Target, the putative effector protein CSEP0104 from Blumeria: MFKMRSAHIASLSFIFGFLILESVAEYKCPSQVRIPDSDVETRANEIYSRGVYLDSNRTPGENQIEEIEFYGDSGSGDLAFTGDFSPPFSTSNTYKITVEYSPKKIILTEKNTFVGGNIEAVCKKY

Starting binder, a nanobody of 113 residues: DVQLQASGGGSVQAGGSLRLSCVASQNNIDFITMGWYRQVPGSQRERVALIGLDGIDYAGSVEGRFTISRDNAKNSIYLQMNNLKPEDSAVYYCRAFAFGDYWGQGTQVTVSS

Computed backbone of the complex, before any changes:
């Protein structure tokens, strides 16, 4: 029996001789790219932790510190932190992760920059 | 980048209605989060309504009176504002959140008692 450990895991399990397939949680972007939830969450947690730390000494109008781009003011309901994301595969598309501060919410975005497009989109988690 | 053009503001008596429009420069706005925020001078900007992949969300103060909608063919979102109150007076901003975070210019809404 095989199980993968995530919030939405695809795994192969046998119960009483039956094969059970569970899905792996992932983001799907409009380019049809699929990105494992674990990769997104790992980078999102780095961005969130660093963003929270940096925000404690951030001044109004200071919207970029290190690799973190800030949205909203300290203590506002729209405070969010954005950083670059590199998917685990080669691609000409670019990605960012934004993490809203409270409630914590992870948003993966894609910019399709290959021939014919500058299409920006939010990727959907499944 | 996504450019946003907001319009439809104006002056109205309390109890009246206005409809705001925001046109985006990018096609396929079904894949982005868009919405309306408002700001009174000296106050923080507050969320009014959002529309995106997760559906529609309203601030409690406008729920039941305001309706956000999307027309993907026109690359536009709208805010229908009914039963307007003096406390709805503000500059209203259109926002799009995609790869970047984009704001339109404000449109003034003024509600007289």
């Amino acid at each position: 029996m095989f199980k993968m450990r995530s919030a939405h895991i695809a795994s192969l399990s046998f119960i009483f001789g039956f094969l059970i397939l569970e899905s792996v949680a992932e983001y799907k972007c409009p380019s049809q790219v699929r990105i494992p939830d674990s990769d997104v969450e790992t980078r999102a947690n780095e961005i969130y932790s660093r963003g929270v730390y940096l925000d404690s000494n951030r001044t109004p109008g200071e919207n970029q510190i290190e690799e973190i781009e800030f949205y909203g003011d300290s203590g506002s309901g729209d405070l969010a932190f954005t950083g670059d994301f590199s998917p685990p595969f080669s691609t000409s598309n670019t990605y960012k992760i934004t993490v809203e501060y409270s409630p914590k919410k992870i948003i993966l975005t894609e910019k399709n920059t290959f021939v014919g497009g500058n299409i920006e989109a939010v990727c959907k988690k499944y | 980048d996504v450019q946003l053009q907001a319009s439809g503001g104006g002056s109205v008596q309390a109890g009246g209605s206005l409809r705001l429009s925001c046109v985006a420069s990018q096609n396929n706005i079904d894949f982005i989060t868009m919405g309306w925020y408002r700001q009174v001078p000296g106050s923080q900007r507050e969320r009014v309504a959002l529309i995106g992949l997760d559906g529609i969300d309203y601030a409690g103060s406008v729920e039941g009176r305001f309706t956000i909608s999307r027309d993907n063919a026109k690359n536009s979102i709208y805010l229908q504002m009914n039963n307007l109150k003096p406390e709805d007076s503000a500059v209203y901003y259109c926002r799009a959140f995609a790869f970047g975070d984009y704001w339109g210019q404000g449109t003034q809404v003024t509600v007289s008692s």

The site lay mainly on the target's β-strands, including Tyr71, Thr82, Thr94 to Glu100, Lys105 to Lys111 and Asn118 to Val122, with Asp78 in a loop. Residues are numbered sequentially along each chain, not by an antibody scheme. All structures and binding outcomes were computed, not measured. Mutations refer to the binder, and each trial was compared with the parent sequence, the best design up to that point.

Trial 1 tested p.Thr33Ser + p.Phe97Thr + p.Phe99Leu + p.Tyr102Ile. Thr33 had grazed target Val122, Phe97 had rested on target Thr98 and Ile107, Phe99 had lain across target Thr94 to Lys96 and Thr109 to Lys111, and Tyr102 had hydrogen-bonded to target Glu120. The variant was a much poorer predicted binder and could not be placed reliably. Removing three aromatic rings from CDR3 probably sacrificed too much contact surface.

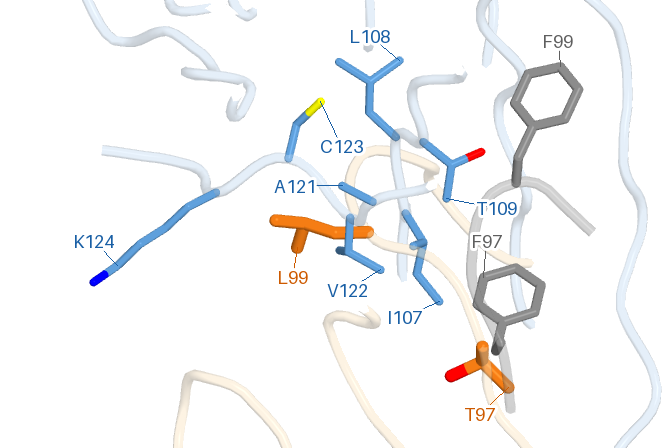
p.Phe99Leu and p.Phe97Thr overlaid on the parent pose near target Ile107, Thr109 and Val122, with old side chains gray, new ones orange and target residues blue. The close-ups each come from a single predicted structure, whose polar contacts are dashed; the description keeps to bonds found in a majority of the models.

Trial 2 combined p.Phe97Val + p.Ala98Leu + p.Asp101Phe, replacing residues that touched target Thr98 and Ile107, Glu120, and Tyr71, respectively. Predicted binding was far worse, and no dependable pose emerged. Valine may have fallen short of its partners, or leucine may have crowded target Glu120.

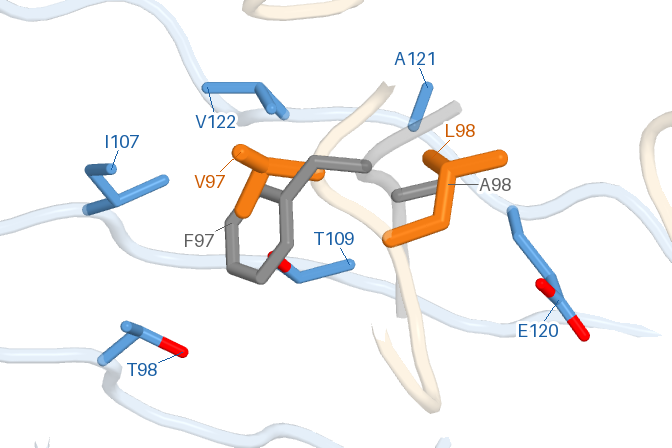
p.Phe97Val and p.Ala98Leu beside target Thr98, Ile107 and Glu120.

Trial 3 introduced p.Asp30Glu + p.Gly52Lys + p.Phe97Leu + p.Gly100Ser. Asp30 and Gly52 had no persistent contacts, Phe97 lay against target Thr98 and Ile107, and the Gly100 backbone bonded to target Glu120. The set was expected to hurt. The pose was uncertain, leaving the cause unresolved.

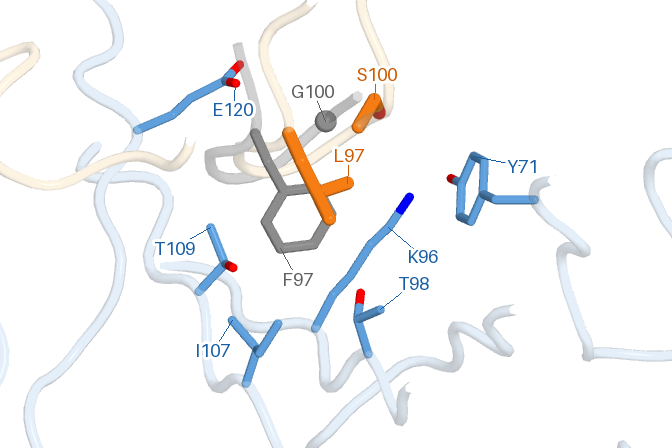
p.Phe97Leu and p.Gly100Ser near target Thr98, Ile107 and Glu120.

In trial 4, p.Asp54Arg + p.Phe99Glu + p.Tyr102Phe altered a salt bridge to target Lys105, the broadly packed ring at 99 and a hydrogen bond to target Glu120. A much weaker binder was expected, with no settled pose. Repulsion was plausible, since arginine could face target Lys105 and glutamate target Glu120.

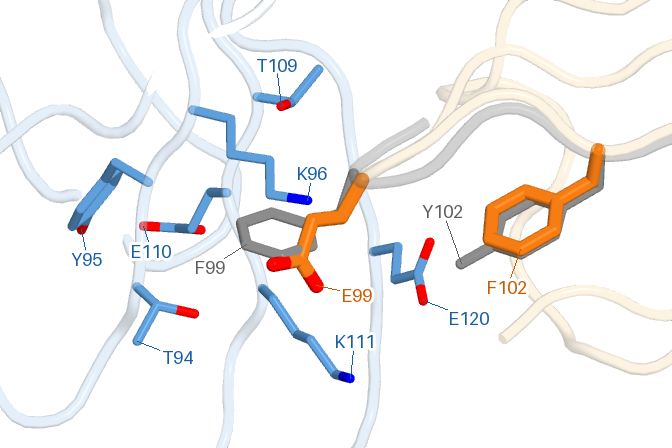
p.Phe99Glu and p.Tyr102Phe overlaid on the parent pose, with target Lys96, Lys111 and Glu120.

Trial 5 carried p.Phe31Asp + p.Gly100Phe + p.Tyr102Phe. Phe31 had contacted target Pro30, Ala121 and Val122, while Gly100 and Tyr102 had both bonded to target Glu120. The variant was predicted to bind far worse and lacked a trustworthy pose. Putting a charge against nonpolar residues and disturbing the bonds around target Glu120 may both have contributed.

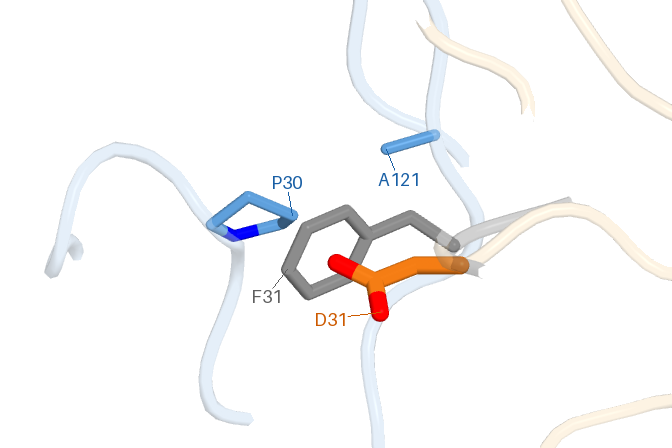
p.Phe31Asp overlaid on the parent pose beside target Pro30 and Ala121.

Trial 6 tested p.Asp30Glu + p.Ile32Leu + p.Asp57Leu + p.Phe99Tyr. Neither aspartate had a lasting contact, Ile32 brushed target Glu120 to Val122, and Phe99 covered the patch around target Lys96 and Lys111. This was a better predicted binder and became the parent sequence. Tyr99 kept most of that packing and added a hydrogen bond to target Thr94, while the other new side chains made little or no contact. The added hydroxyl was a likely contributor, although it was not tested alone.

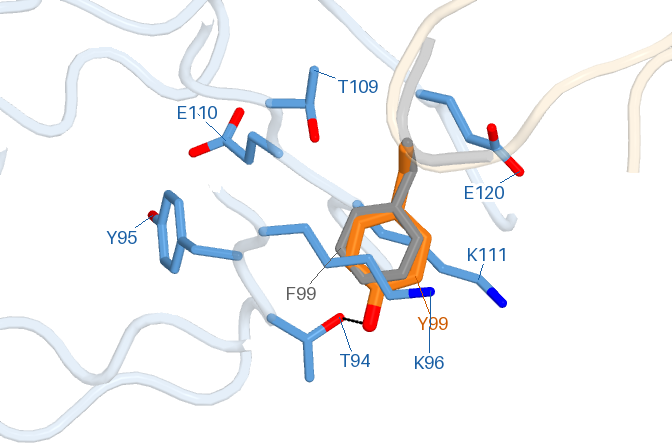
p.Phe99Tyr among target Thr94, Lys96, Lys111 and Glu120.

Trial 7 applied p.Gly52Lys + p.Phe97Arg + p.Gly100Ser. Gly52 had been free of contacts, Phe97 had met target Thr98 and Ile107, and Gly100 had bonded to target Glu120. The result was expected to be a weaker binder. Arg97 hydrogen-bonded to target Thr82 and Thr98, and Ser100 to target Glu120, but Lys52 sat near target Lys105 and binder Leu53 left target Val122. Repulsion and lost packing may have outweighed the new bonds.

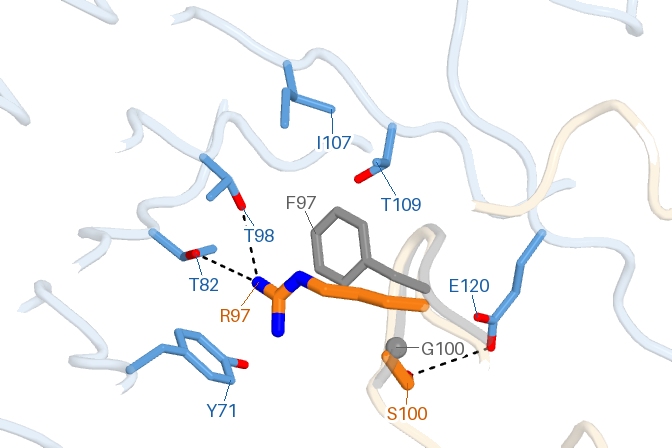
p.Phe97Arg and p.Gly100Ser with target Tyr71, Thr82, Thr98 and Glu120.

Trial 8 comprised p.Ile29Val + p.Gly52Lys + p.Ala98Ser. Of the old residues, only Ala98 had regular contacts, with target Glu120 and Ala121. The variant was predicted to bind better, and all three mutations were kept. In a shifted pose, Val29 lay against target Ile119 and Glu120, Ser98 hydrogen-bonded to target Glu120, and Lys52 formed a salt bridge with target Glu100. Binder Asn28 and Glu30 also gained backbone bonds to target Ile119 and Glu120. The shift seemed to pair CDR1 with this strand and give the lysine an acidic partner.

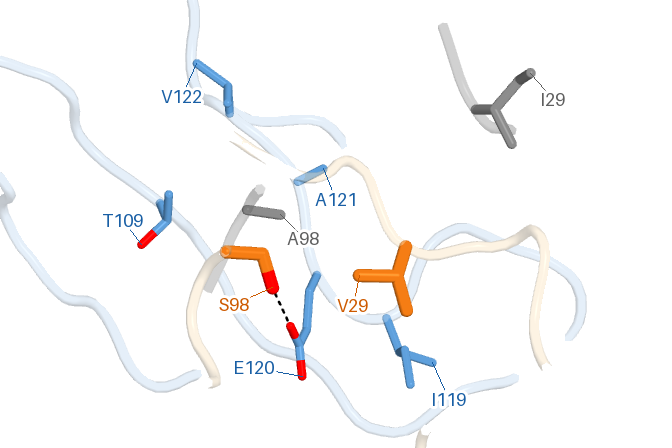
p.Ala98Ser and p.Ile29Val along target Ile119 to Val122.

Trial 9 made p.Leu32Tyr + p.Thr33Asn + p.Tyr102Leu, where the old residues touched target Ile107, Tyr71 and Glu120, respectively. These were expected to hurt greatly, and the binder's placement became unreliable. Excess bulk at 32 or loss of the Tyr102 hydrogen bond could have been responsible.

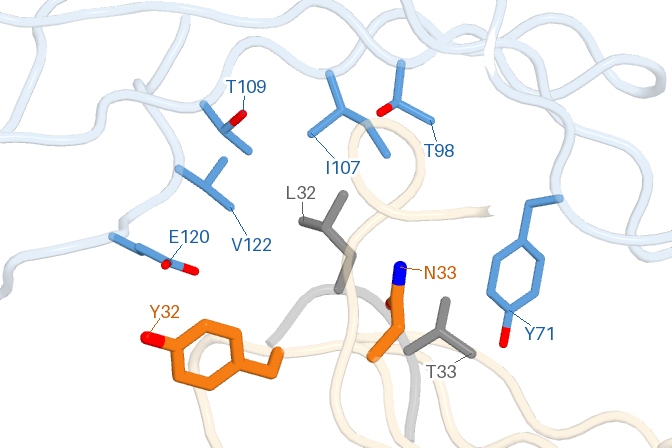
p.Leu32Tyr and p.Thr33Asn overlaid on the parent pose near target Tyr71 and Ile107.

Trial 10 examined p.Val29His + p.Thr33Tyr + p.Tyr102Ser. Val29 had rested on target Ile119 and Glu120, Thr33 on target Tyr71, and Tyr102 had bonded to target Glu120. A far poorer predicted binder resulted. His29 and Tyr33 hydrogen-bonded to target Glu120 and Glu100, respectively, but Ser102 made no stable contact, and the backbone bonds from binder Asn28 and Gly100 disappeared. The new side-chain bonds apparently did not compensate.

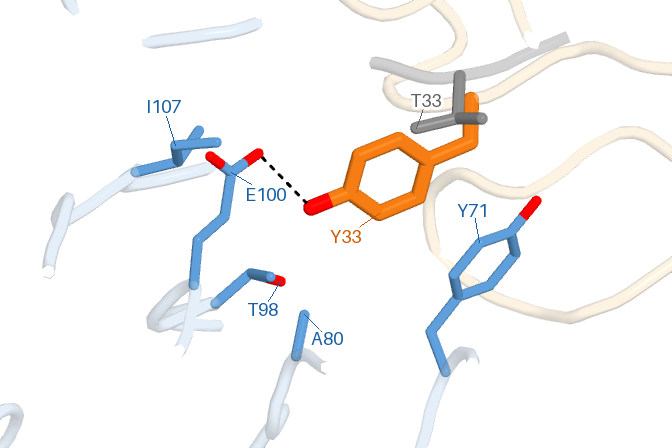
p.Thr33Tyr beside target Tyr71, Ala80 and Glu100.

Trial 11 used p.Leu32Ile + p.Thr33Asn + p.Phe97Arg. Leu32 had contacted target Ile107, and both Thr33 and Phe97 had contacted target Tyr71. The variant was expected to be a stronger binder and replaced the parent sequence. Ile32 reached target Thr98 as well as Ile107, Asn33 had no consistent partner, and Arg97 lay against target Tyr71 while hydrogen-bonding to it, Thr82 and Thr98. Arginine's reach and multiple donors seemed to suit this hydroxyl cluster, though trial 7 showed that it did not guarantee a predicted gain.

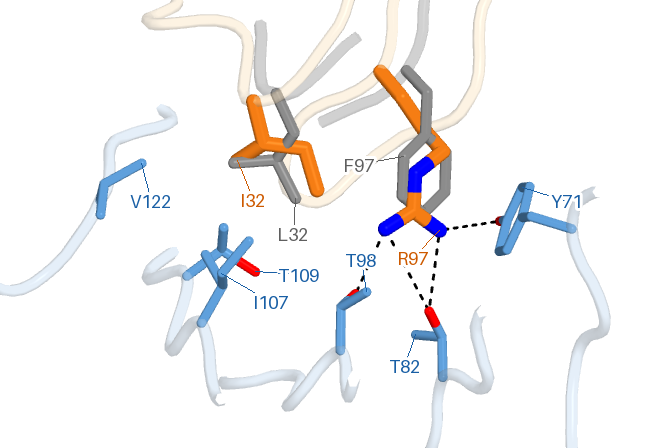
p.Leu32Ile and p.Phe97Arg with target Tyr71, Thr82, Thr98 and Ile107.

Trial 12 tested p.Val29Tyr + p.Asp54Ala + p.Tyr99Leu. Val29 had touched target Glu120, Asp54 had paired with target Lys105, and Tyr99 had bonded to target Thr94 amid extensive packing. The variant was predicted to bind much worse, with no credible pose. Losing both the salt bridge and the ring was a plausible cause.

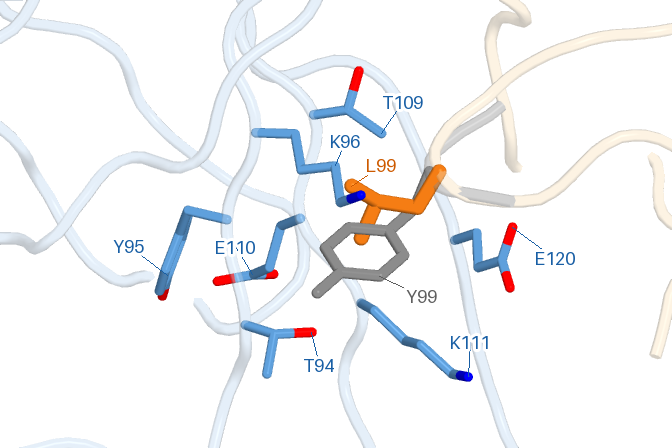
p.Tyr99Leu near target Thr94, Lys96 and Lys111.

Trial 13 combined p.Ile32Asn + p.Lys52Tyr + p.Asp101Ile + p.Tyr102Arg. In that order, the old residues had packed against target Thr98 and Ile107, paired with Glu100, skimmed Tyr71 and bonded to Glu120. Expected binding was far weaker, and the pose was undetermined. The loss of nonpolar packing and of a charge pair may have added up.

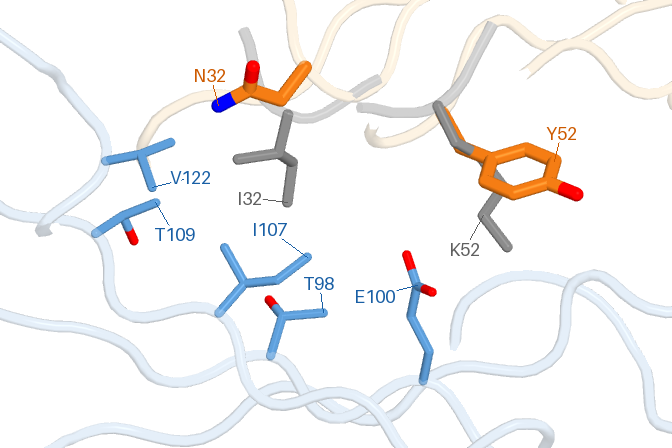
p.Lys52Tyr and p.Ile32Asn overlaid on the parent pose, with target Thr98, Glu100 and Ile107.

Trial 14 introduced p.Val29Ile + p.Arg97Phe + p.Tyr99Phe + p.Asp101Glu. Val29 had touched target Glu120, Arg97 had bonded to the target's hydroxyl cluster, Tyr99 had bonded to target Thr94, and Asp101 had grazed target Tyr71. The combination was expected to hurt considerably. Both phenylalanines and Glu101 packed against the target, but the pose shifted, Ile29 lost contact, and binder Asn28 and Glu30 lost their backbone bonds to target Glu120. Packing apparently could not replace the missing hydrogen bonds.

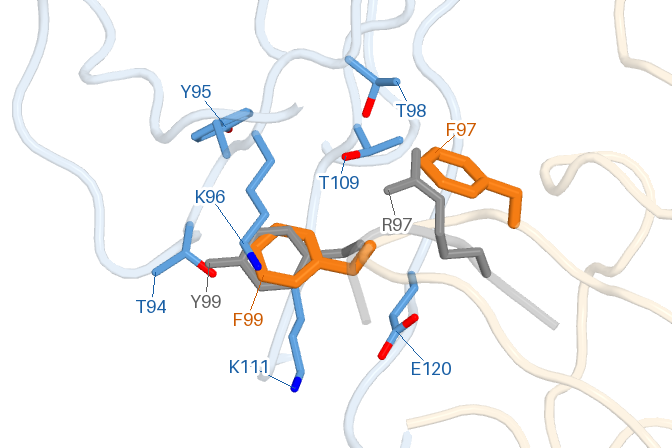
p.Tyr99Phe and p.Arg97Phe with target Thr94, Lys96 and Thr98.

Trial 15 carried p.Asn28Asp + p.Arg97Trp + p.Ser98Gly + p.Asp101Gln. Asn28 had bonded to target Asn118 and Glu120, Arg97 to target Tyr71, Thr82 and Thr98, while Ser98 touched target Glu120 and Asp101 brushed target Tyr71. It was a much poorer predicted binder. The binder moved, with Gly98 bonding to target Thr98 and Thr109 and Gln101 meeting target Tyr71, but Asp28 disengaged and Trp97 made only glancing contacts. Losing the bonds at 28 and 97 probably cost more than was gained.

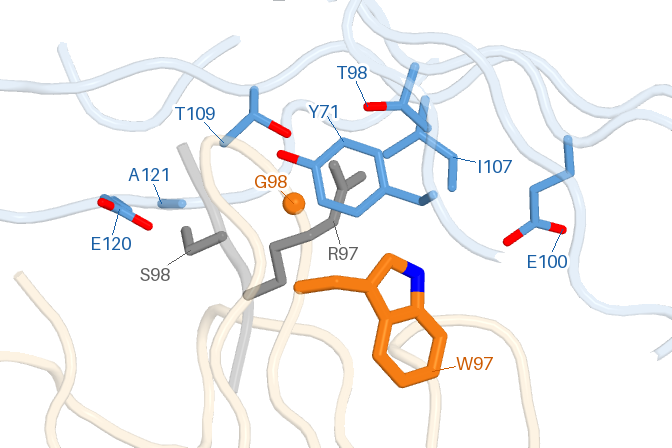
p.Arg97Trp and p.Ser98Gly near target Thr98, Ile107 and Thr109.

Trial 16 applied p.Asn28Met + p.Glu30Ile + p.Lys52Tyr + p.Tyr99His. Asn28 and Glu30 had held the target strand around Glu120, Lys52 had paired with target Glu100, and Tyr99 had bonded to target Thr94. The variant was expected to be a far weaker binder. In a different pose, Met28 and Ile30 made little or no contact, Tyr52 hydrogen-bonded to target Glu100, and His99 bonded to target Tyr71 and Glu120. CDR1's release from the strand and the reduced packing at 99 were likely factors.

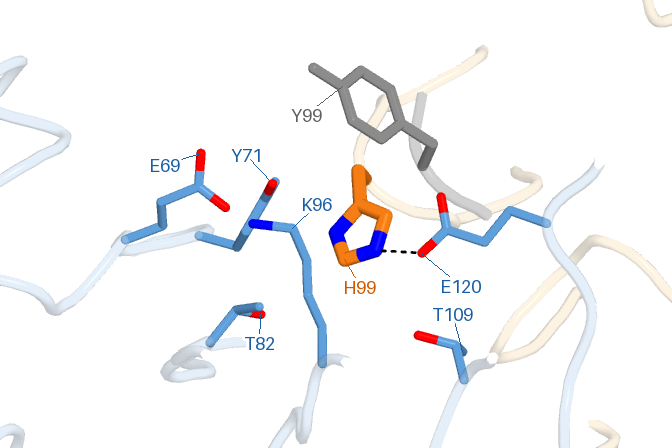
p.Tyr99His with the parent overlaid on the new pose, beside target Tyr71, Lys96 and Glu120.

The best design came from trial 11. It had a confidently modelled interface and was a far better predicted binder than the start, differing by p.Ile29Val + p.Asp30Glu + p.Thr33Asn + p.Gly52Lys + p.Asp57Leu + p.Phe97Arg + p.Ala98Ser + p.Phe99Tyr.

Final sequence: DVQLQASGGGSVQAGGSLRLSCVASQNNVEFINMGWYRQVPGSQRERVALIKLDGILYAGSVEGRFTISRDNAKNSIYLQMNNLKPEDSAVYYCRARSYGDYWGQGTQVTVSS

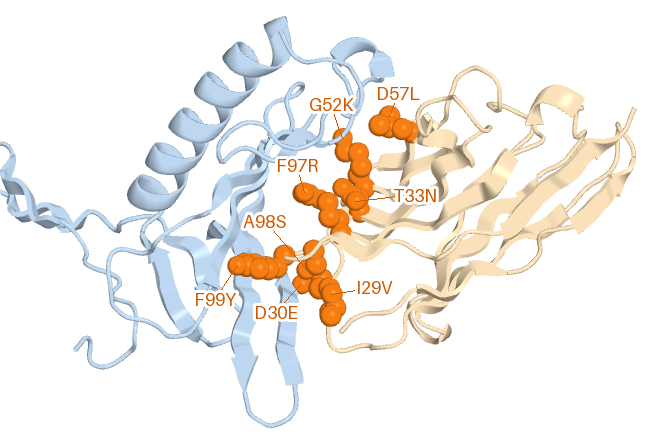
The final complex, with the target pale blue, the binder pale orange and side chains that differ from the start as orange spheres.

Because mutations were always combined, preferences at single positions remained inferences. The predictions favored a binder that surrounded target Glu120, using backbone bonds from Asn28, Glu30 and Gly100, a hydrogen bond from Tyr102, and compact Val29 and Ser98. They favored tyrosine at 99 to cover the patch around target Lys96 and bond to Thr94, arginine at 97 for target Tyr71, Thr82 and Thr98, and a branched nonpolar residue at 32 against target Ile107. Binder Lys52 and Asp54 complemented target Glu100 and Lys105, and framework Arg47 paired with target Asp78. The predictions disfavored variants that replaced Tyr102 or Gly100, put a small or nonaromatic residue at 99, removed these charge pairs, or pulled CDR1 away from the target strand.